# A nanobody against a Mor transcription activator domain

The surface covered by this nanobody was mostly helical, with an acidic stretch near the target's N-terminus, a patch of small and hydrophobic side chains, and an adjoining loop and strand. The target was a Mor transcription activator domain-containing protein from Gammaproteobacteria.

Target sequence: MTLVEEIAQEAGLEVMMLVCQIWGGQTLYIPDNPKPDHPIAQDIGYENLLHLVALYGGQTIHPPSLERPHLAQRAKARFLKQTGLSERRIAWVLGVSVNRIKYMLNGNKANAQWHERQEMEQELGA

Starting nanobody: DVQLQESGGGLVQAGGSLRLSCAASGSVLRLSVMGWWRQAPGKEREFVARIKNLREIKLADSVKGRFTISIDSAENTLALQMNRLKPEDTAVYYCFAVRGSLYWGQGTQVTVSS

Folding the sequences together gives this model.
């Protein structure tokens, strides 16, 4: 079982996506006894950090980079929505428009076509 | 949901031993992680020991050589054998488990007198 599969199974898909978004392609030390103000807890929440501590406390993990970073941003938007933030506040935190947040959370058909074009333009422009 | 219940706490003199048990509502063999945390008055929670995937044992440095963690499949419990206890080991000991979520017990008091 890969690291990504284990985190997704034991802590949830969105925790896995957050970890990979923030620390993908890097080394990440998971402390044995983090305080609630630990930097990892600031990024993913203390409860989610305690899941990682139970799995990997005192170890260094190596999250992979995501192939589609925009999917990780959707996971982060959903996480922030679950904490009670408004769509406007989530947009401010993530540095994107409110319409993009609405697309990420709801995925209506018109916005899906716009985002597909943006993805194709990024790929072609590379 | 996994429900966890600790037992075996109590008062013991320094140098003595205690054995804690943690009963689970389902089979302990199906849990991805089981372990123990402790919290002394006025201090943050402290990791003590865990078993991952029934084989990977990790102990905190402060308890290595004194504490042993094991699964008792016949009793369907996680056990923590605590030997050569010190006053510094005085704390509430919490059982925890992971299976798709993180679950906690209510805690059992261990008091080590000098």
């Amino acid at each position: 079982m890969t690291l990504v599969e284990e985190i997704a199974q034991e802590a949830g898909l969105e925790v896995m996506m957050l970890v990979c978004q923030i620390w993908g392609g890097q080394t990440l030390y998971i402390p044995d006894n983090p305080k609630p103000d630990h930097p990892i807890a600031q990024d993913i929440g203390y409860e989610n950090l305690l899941h990682l501590v139970a799995l990997y406390g005192g170890q260094t993990i190596h999250p992979p980079s995501l192939e589609r970073p925009h999917l990780a941003q959707r996971a982060k938007a959903r996480f922030l929505k679950q904490t009670g933030l408004s769509e406007r506040r989530i947009a401010w935190v993530l540095g994107v428009s409110v319409n993009r947040i609405k697309y990420m959370l709801n995925g209506n058909k018109a916005n899906a076509q716009w985002h597909e074009r943006q993805e194709m333009e990024q790929e072609l422009g590379a | 949901d996994v429900q966890l219940q600790e037992s075996g706490g109590g008062l013991v003199q320094a140098g003595g031993s205690l054995r804690l048990s943690c009963a689970a509502s389902g089979s302990v063999l199906r849990l991805s992680v089981m372990g123990w945390w402790r919290q002394a008055p006025g201090k943050e929670r402290e990791f003590v020991a865990r078993i991952k995937n029934l084989r990977e044992i990790k102990l905190a440095d402060s308890v290595k050589g004194r504490f042993t963690i094991s699964i008792d499949s016949a009793e369907n419990t996680l056990a923590l054998q605590m030997n050569r206890l010190k006053p510094e080991d005085t704390a509430v000991y919490y059982c925890f488990a992971v299976r798709g979520s993180l679950y906690w017990g209510q805690g059992t008091q261990v008091t080590v007198s000098s």

Residues are numbered sequentially along each chain, with no antibody scheme. All structures and binding outcomes here came from prediction, and none was measured in an assay. Each mutant was made from the running best and compared with it.

## CDR3 and the target helices

In the S32E, R99K, L102P mutant, the binder's predicted hold on the target was far weaker. Ser32 had hydrogen-bonded to target Glu10, which Arg99 only grazed, and Leu102 had rested on target Leu50 and His51. No reliable pose emerged, but glutamate could repel Glu10, and proline lacks a backbone NH for hydrogen bonding.

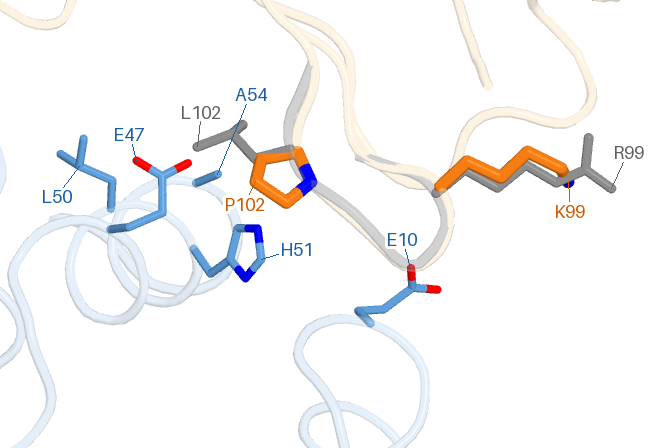
L102P and R99K laid onto the earlier pose near target Glu10, Leu50 and His51, with old side chains gray, new ones orange and target residues blue. The close-ups each come from a single predicted structure, whose polar contacts are dashed; the description keeps to bonds found in a majority of the models.

S32R and L102R modified the binder next, and its predicted affinity fell sharply. The model could not place it with confidence. Arginine might suit target Glu10 in charge, but it is much longer than Ser32, and at 102 it put a charge where leucine had made hydrophobic contact.

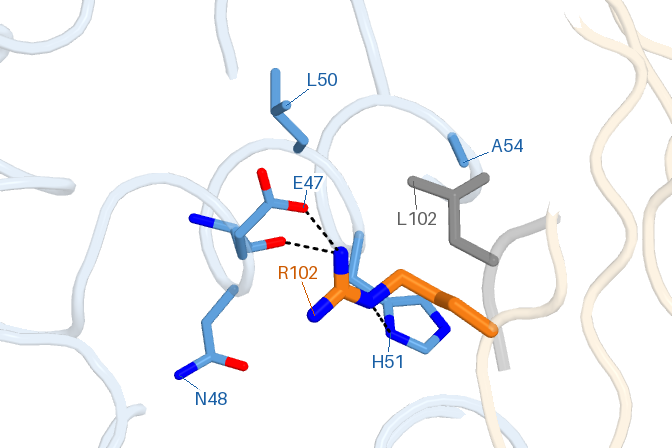
L102R beside target Glu47, Leu50, His51 and Ala54.

F96N, G100T and S101N, placed in the running best, shifted predicted binding very unfavorably. Phe96 had covered target Ala54, the Gly100 backbone had bonded to target Glu10, and Ser101 had brushed the surface. With the pose uncertain, losing the hydrophobic ring was only one possible cause.

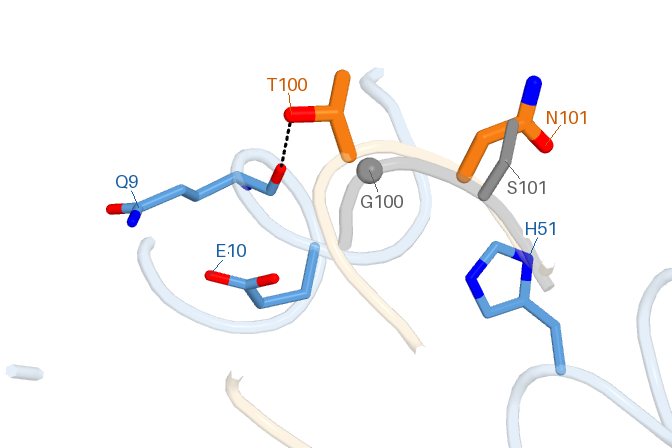
G100T and S101N near target Gln9, Glu10 and His51.

With G100T and L102F, the binder was predicted to grip far worse. No dependable pose was found. Threonine may have restricted the backbone that met target Glu10, or phenylalanine may have fitted target Leu50 and His51 less well than leucine.

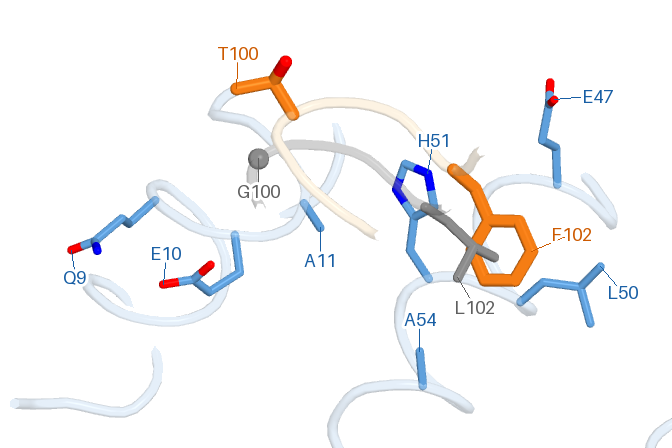
L102F and G100T with target Glu10, Leu50 and His51.

## CDR2 and the neighboring loops

The R50Y, S101R mutant had a much weaker computed hold. Arg50 had lightly touched target Ala54, Leu55 and Gln59, and Ser101 had lain just within reach of target Glu10 and His51. Such faint contacts did not explain the loss of a settled pose.

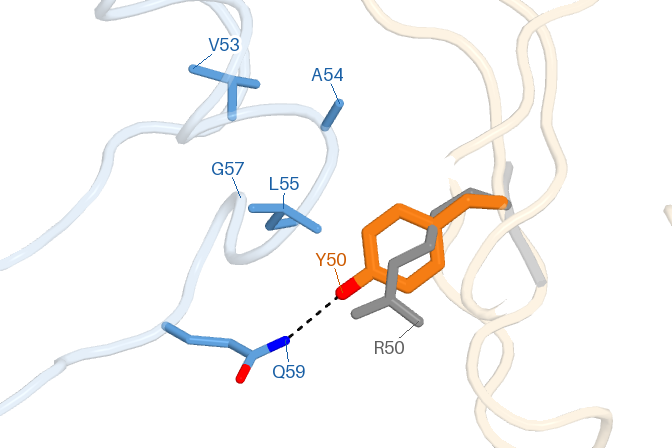
R50Y near target Ala54, Leu55, Gly57 and Gln59.

When L29N and L54G were introduced, predicted affinity fell. Neither binder leucine had touched the target consistently, and the mutant's placement was uncertain. The contacts offered no explanation, though the shapes of CDR1 and CDR2 may have been disturbed.

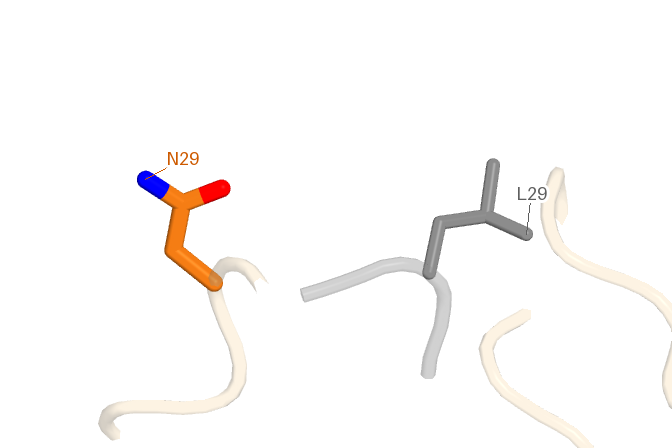
L29N laid onto the earlier pose, with no target residue near enough to draw.

G100K and L102F moved modelled binding strongly in the unfavorable direction. They altered the glycine bonded to target Glu10 and the leucine lying on target Leu50 and His51, and left no trustworthy pose. L102F had now appeared in two poor mutants, but always alongside a change at 100.

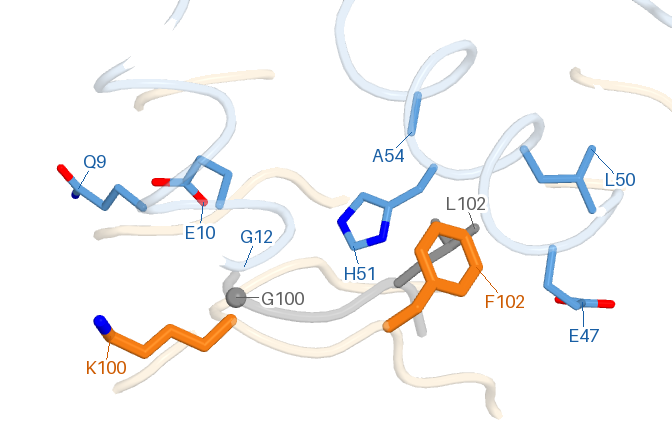
L102F and G100K with target Gln9, Glu10, Leu50 and His51.

Carrying S32I and R50D, the binder was expected to grip far worse. Its pose was unresolved. Isoleucine lacks the hydroxyl that Ser32 offered target Glu10, and aspartate reversed the charge of Arg50 facing a generally acidic target.

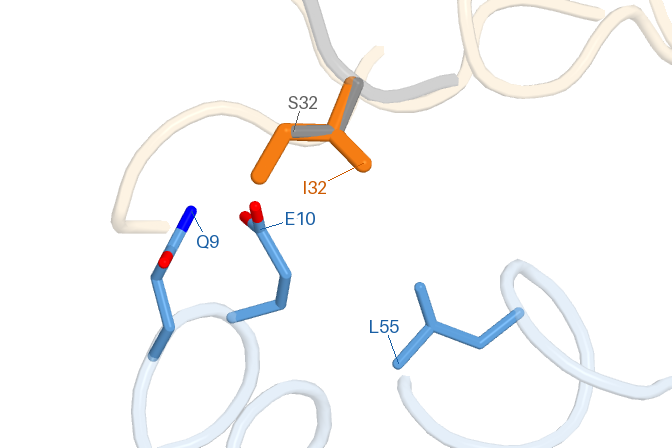
S32I laid onto the earlier pose near target Gln9, Glu10 and Leu55.

In the S32T, K52L, K58R mutant, the predicted hold was far weaker. Lys52 had formed a salt bridge with target Glu6 and a hydrogen bond to the target's Leu55 backbone, while Lys58 had paired with target Asp32. The model gave no firm placement. Threonine kept the hydroxyl at 32 and arginine the charge at 58, making the uncharged Leu52 the likeliest suspect.

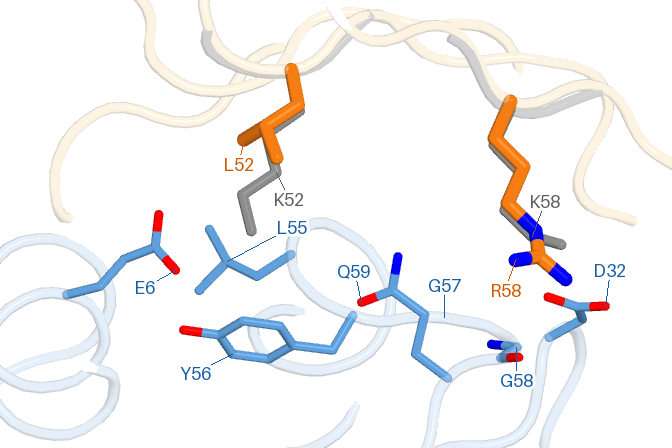
K58R and K52L laid onto the earlier pose near target Glu6, Asp32 and Leu55.

The binder next took S32R and G100R, and its computed affinity dropped steeply. Both small residues had hydrogen-bonded to target Glu10. No convincing pose remained, suggesting that extra positive charge near this glutamate was not enough.

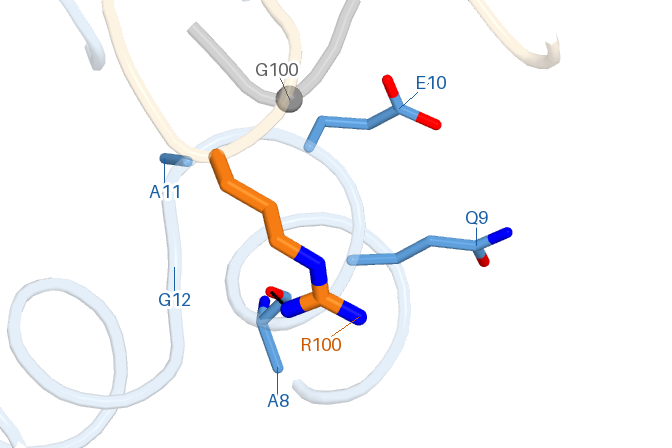
G100R beside target Gln9, Glu10 and Ala11.

R50G and V98Y shifted predicted binding very unfavorably. Val98 had sat against target Glu10, while Arg50 had made only glancing contact. The mutant could not be placed reliably, perhaps because tyrosine crowded a site that fitted valine, or because the arginine's absence mattered.

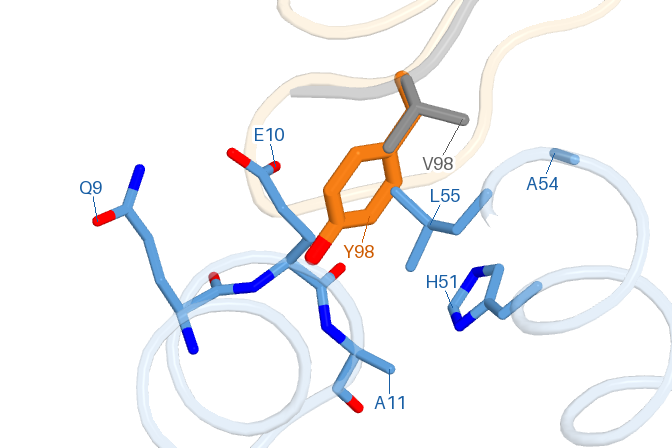
V98Y laid onto the earlier pose near target Glu10, His51 and Leu55.

With K52R, S101I and L102F, the modelled grip was far worse. Arginine kept the charge with which Lys52 had met target Glu6, but not its shape. The other changes added bulk near target His51, and without a clear pose the effects could not be separated.

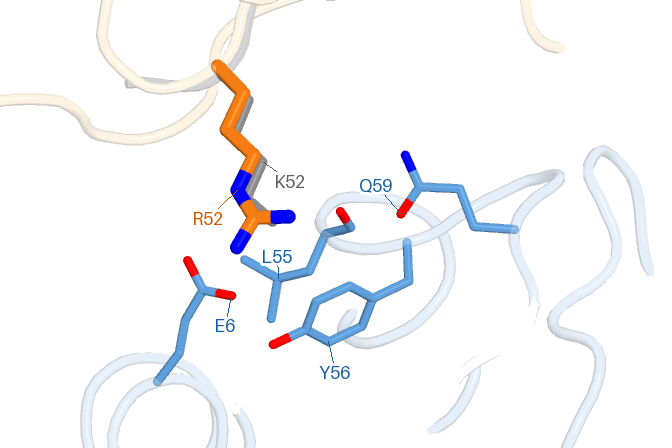
K52R laid onto the earlier pose near target Glu6, Leu55 and Tyr56.

## The target's Asp32 loop, Glu10 and Ala54

In the K58R, S101D mutant, the predicted hold was stronger. Arg58 kept the salt bridge to target Asp32 and also lay against target Gly58, plausibly helped by its broad, flat guanidinium group. Where serine had hardly touched, Asp101 made a backbone-to-backbone hydrogen bond with target Glu10 and also bonded to target His51.

Elsewhere, Val33 settled on target Leu55, Phe47 met target Asp32, and Arg50 bonded to the target's Gly57 backbone. Neither change could be credited alone, and both were carried forward in the new running best.

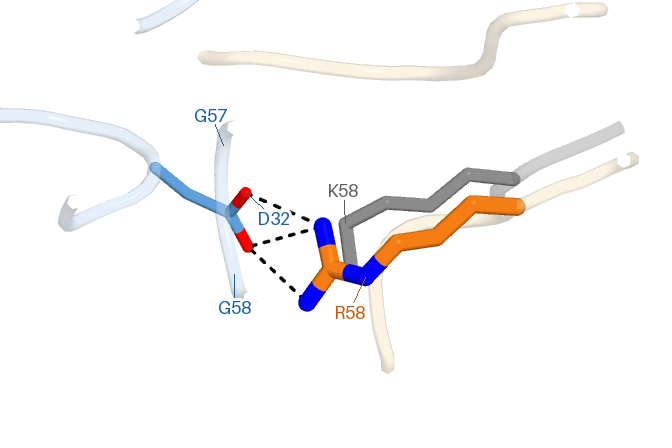
K58R with target Asp32, Gly57 and Gly58.

M34L, R99Y and D101G then modified the binder, and its predicted affinity rose. Position 34 still made no steady contact, and Tyr99 only skimmed target Glu10, as arginine had. Gly101 gave up the bond to target His51 but kept the backbone bond to Glu10, so that bond did not need aspartate. The contacts did not account for the gain, though removing a negative charge near Glu10 may have helped. This mutant became the running best.

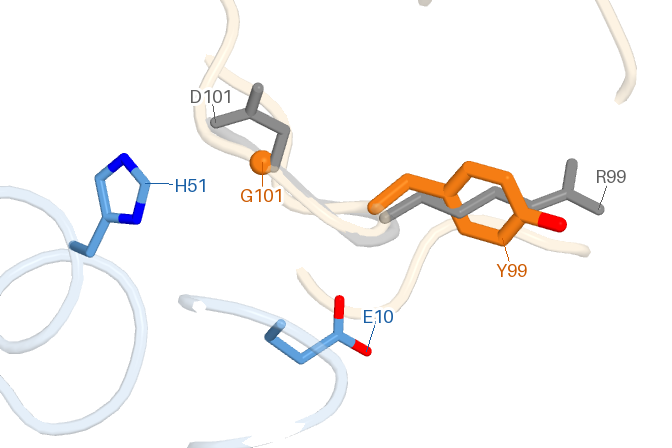
D101G and R99Y near target Glu10 and His51.

K52F and V98H turned computed binding sharply for the worse. Phenylalanine could not reproduce the bonds from Lys52 to target Glu6 and Leu55, and histidine put a polar ring where Val98 had nestled against target Glu10 and Leu55. Either could explain the lack of a reliable pose.

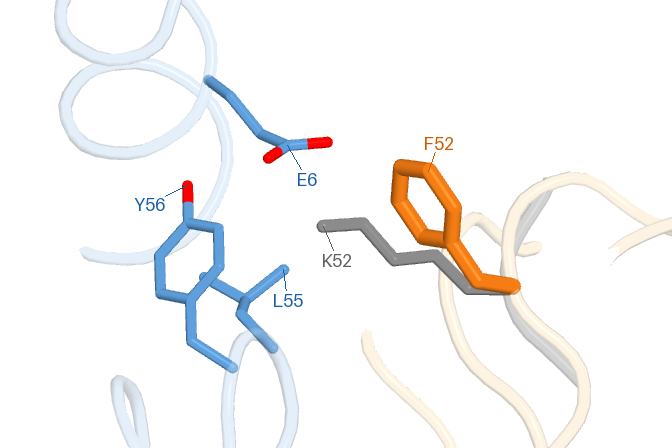
K52F laid onto the earlier pose near target Glu6, Leu55 and Tyr56.

With R55K and F96Y, the binder was predicted to grip better. Position 55 stayed out of regular contact, Tyr96 covered target Ala54 as phenylalanine had, and Leu102 now reached Ala54 too. Closer packing around this small side chain may have contributed, although neither change was tested alone. Both were kept in the running best.

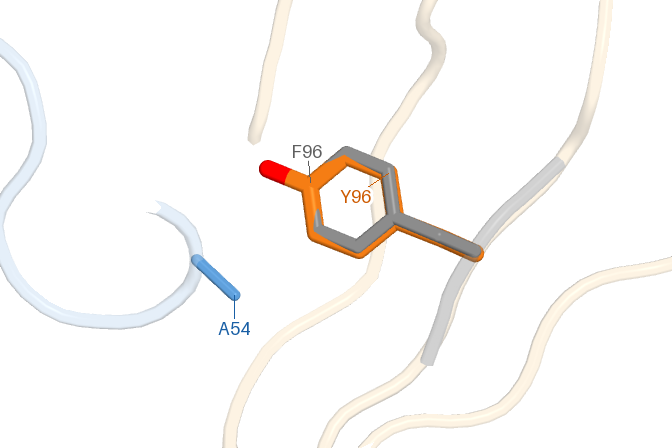
F96Y against target Ala54.

## Around target Leu55 and Gln59

The V33I, R50H, L102R mutant had a far weaker predicted hold. Val33 had touched target Leu55, Arg50 had bonded to the target's Gly57 backbone, and Leu102 had spanned target Leu50, His51 and Ala54. The pose was uncertain, but histidine may have been too short for the bond, and arginine too polar for the patch.

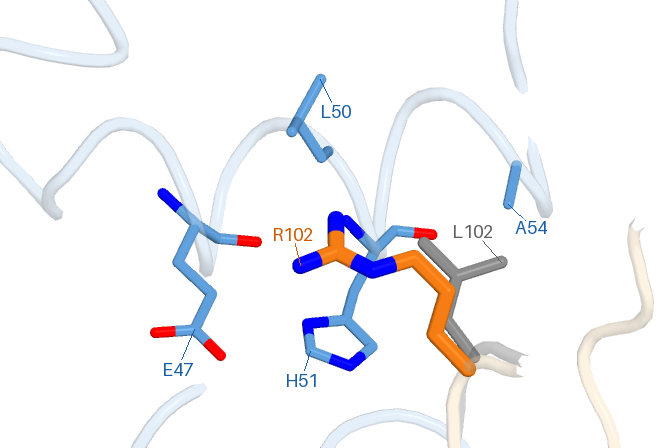
L102R laid onto the earlier pose near target Leu50, His51 and Ala54.

After N53Y and E56S, modelled affinity fell a long way. Asn53 had scarcely reached target Glu6, whereas tyrosine bonded to it and lay against both it and target Met1. Ser56 lost the glutamate's bond to target Gln59. Arg50 picked up target Gln59 and Leu55, and Tyr96 bonded to the target's Ala54 backbone. However, Ser32 lost its bond to target Glu10, and Leu102 left Ala54. The new contacts apparently did not repay those losses.

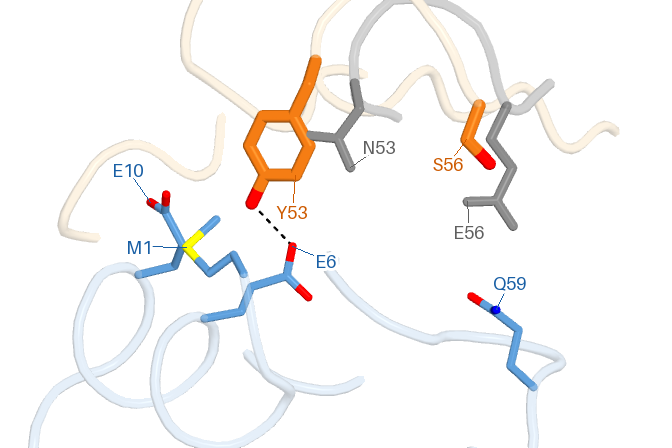
N53Y and E56S with target Met1, Glu6, Glu10 and Gln59.

E56L, Y96L and G100R left predicted binding about where it was. Leu56 lost the bond to target Gln59, which Arg50 took up. Leu96 only grazed target Ala54, and Leu102 lost that contact. Arg100 kept the backbone bond to target Glu10, so glycine was not essential in this setting. The running best stayed unchanged.

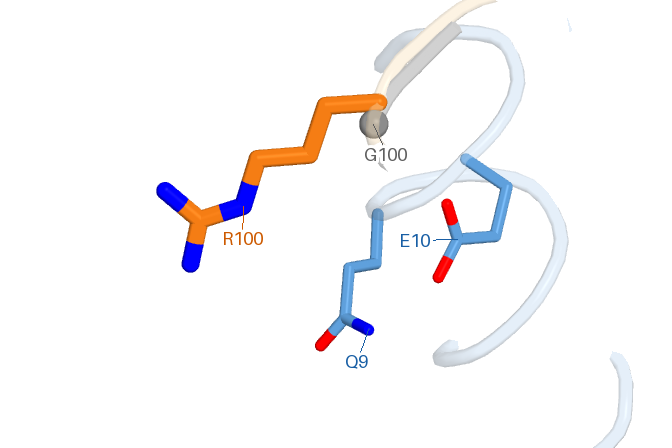
G100R beside target Gln9 and Glu10.

## The interface as a whole

The best design overall was the mutant that added R55K and F96Y, carrying M34L, R55K, K58R, F96Y, R99Y and S101G relative to the start. It was predicted to bind far better than the starting nanobody, with moderate confidence in its interface.

Final nanobody: DVQLQESGGGLVQAGGSLRLSCAASGSVLRLSVLGWWRQAPGKEREFVARIKNLKEIRLADSVKGRFTISIDSAENTLALQMNRLKPEDTAVYYCYAVYGGLYWGQGTQVTVSS

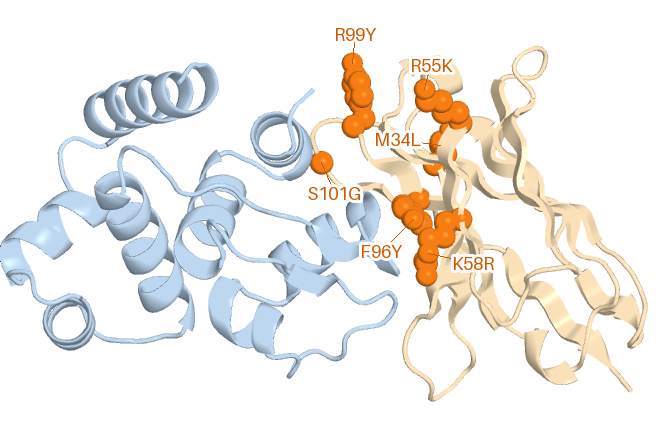
The final complex, with the target pale blue, the binder pale orange and side chains that differ from the start as orange spheres.

Changes always came in groups, so preferences at single positions were inferences. The predictions favored meeting the target's acidic residues with binder Lys52 at Glu6 and Arg58 at Asp32, where binder Phe47 also packed. At target Glu10 they favored hydrogen bonds from the small Ser32 and the backbone of positions 100 and 101. Binder Arg50 and Glu56 supplied polar contacts to target Gly57 and Gln59, although the latter appeared replaceable.

On the helical patch, the predictions favored compact hydrophobic side chains: binder Val33 and Val98 on target Leu55, and Leu102 across target Leu50, His51 and Ala54. An aromatic residue at 96 covered Ala54, though leucine was tolerated in one combination. The changes to avoid were replacements of binder Ser32, Arg50, Lys52 or Leu102, and rings at 98, since every mutant containing one was predicted to bind far worse.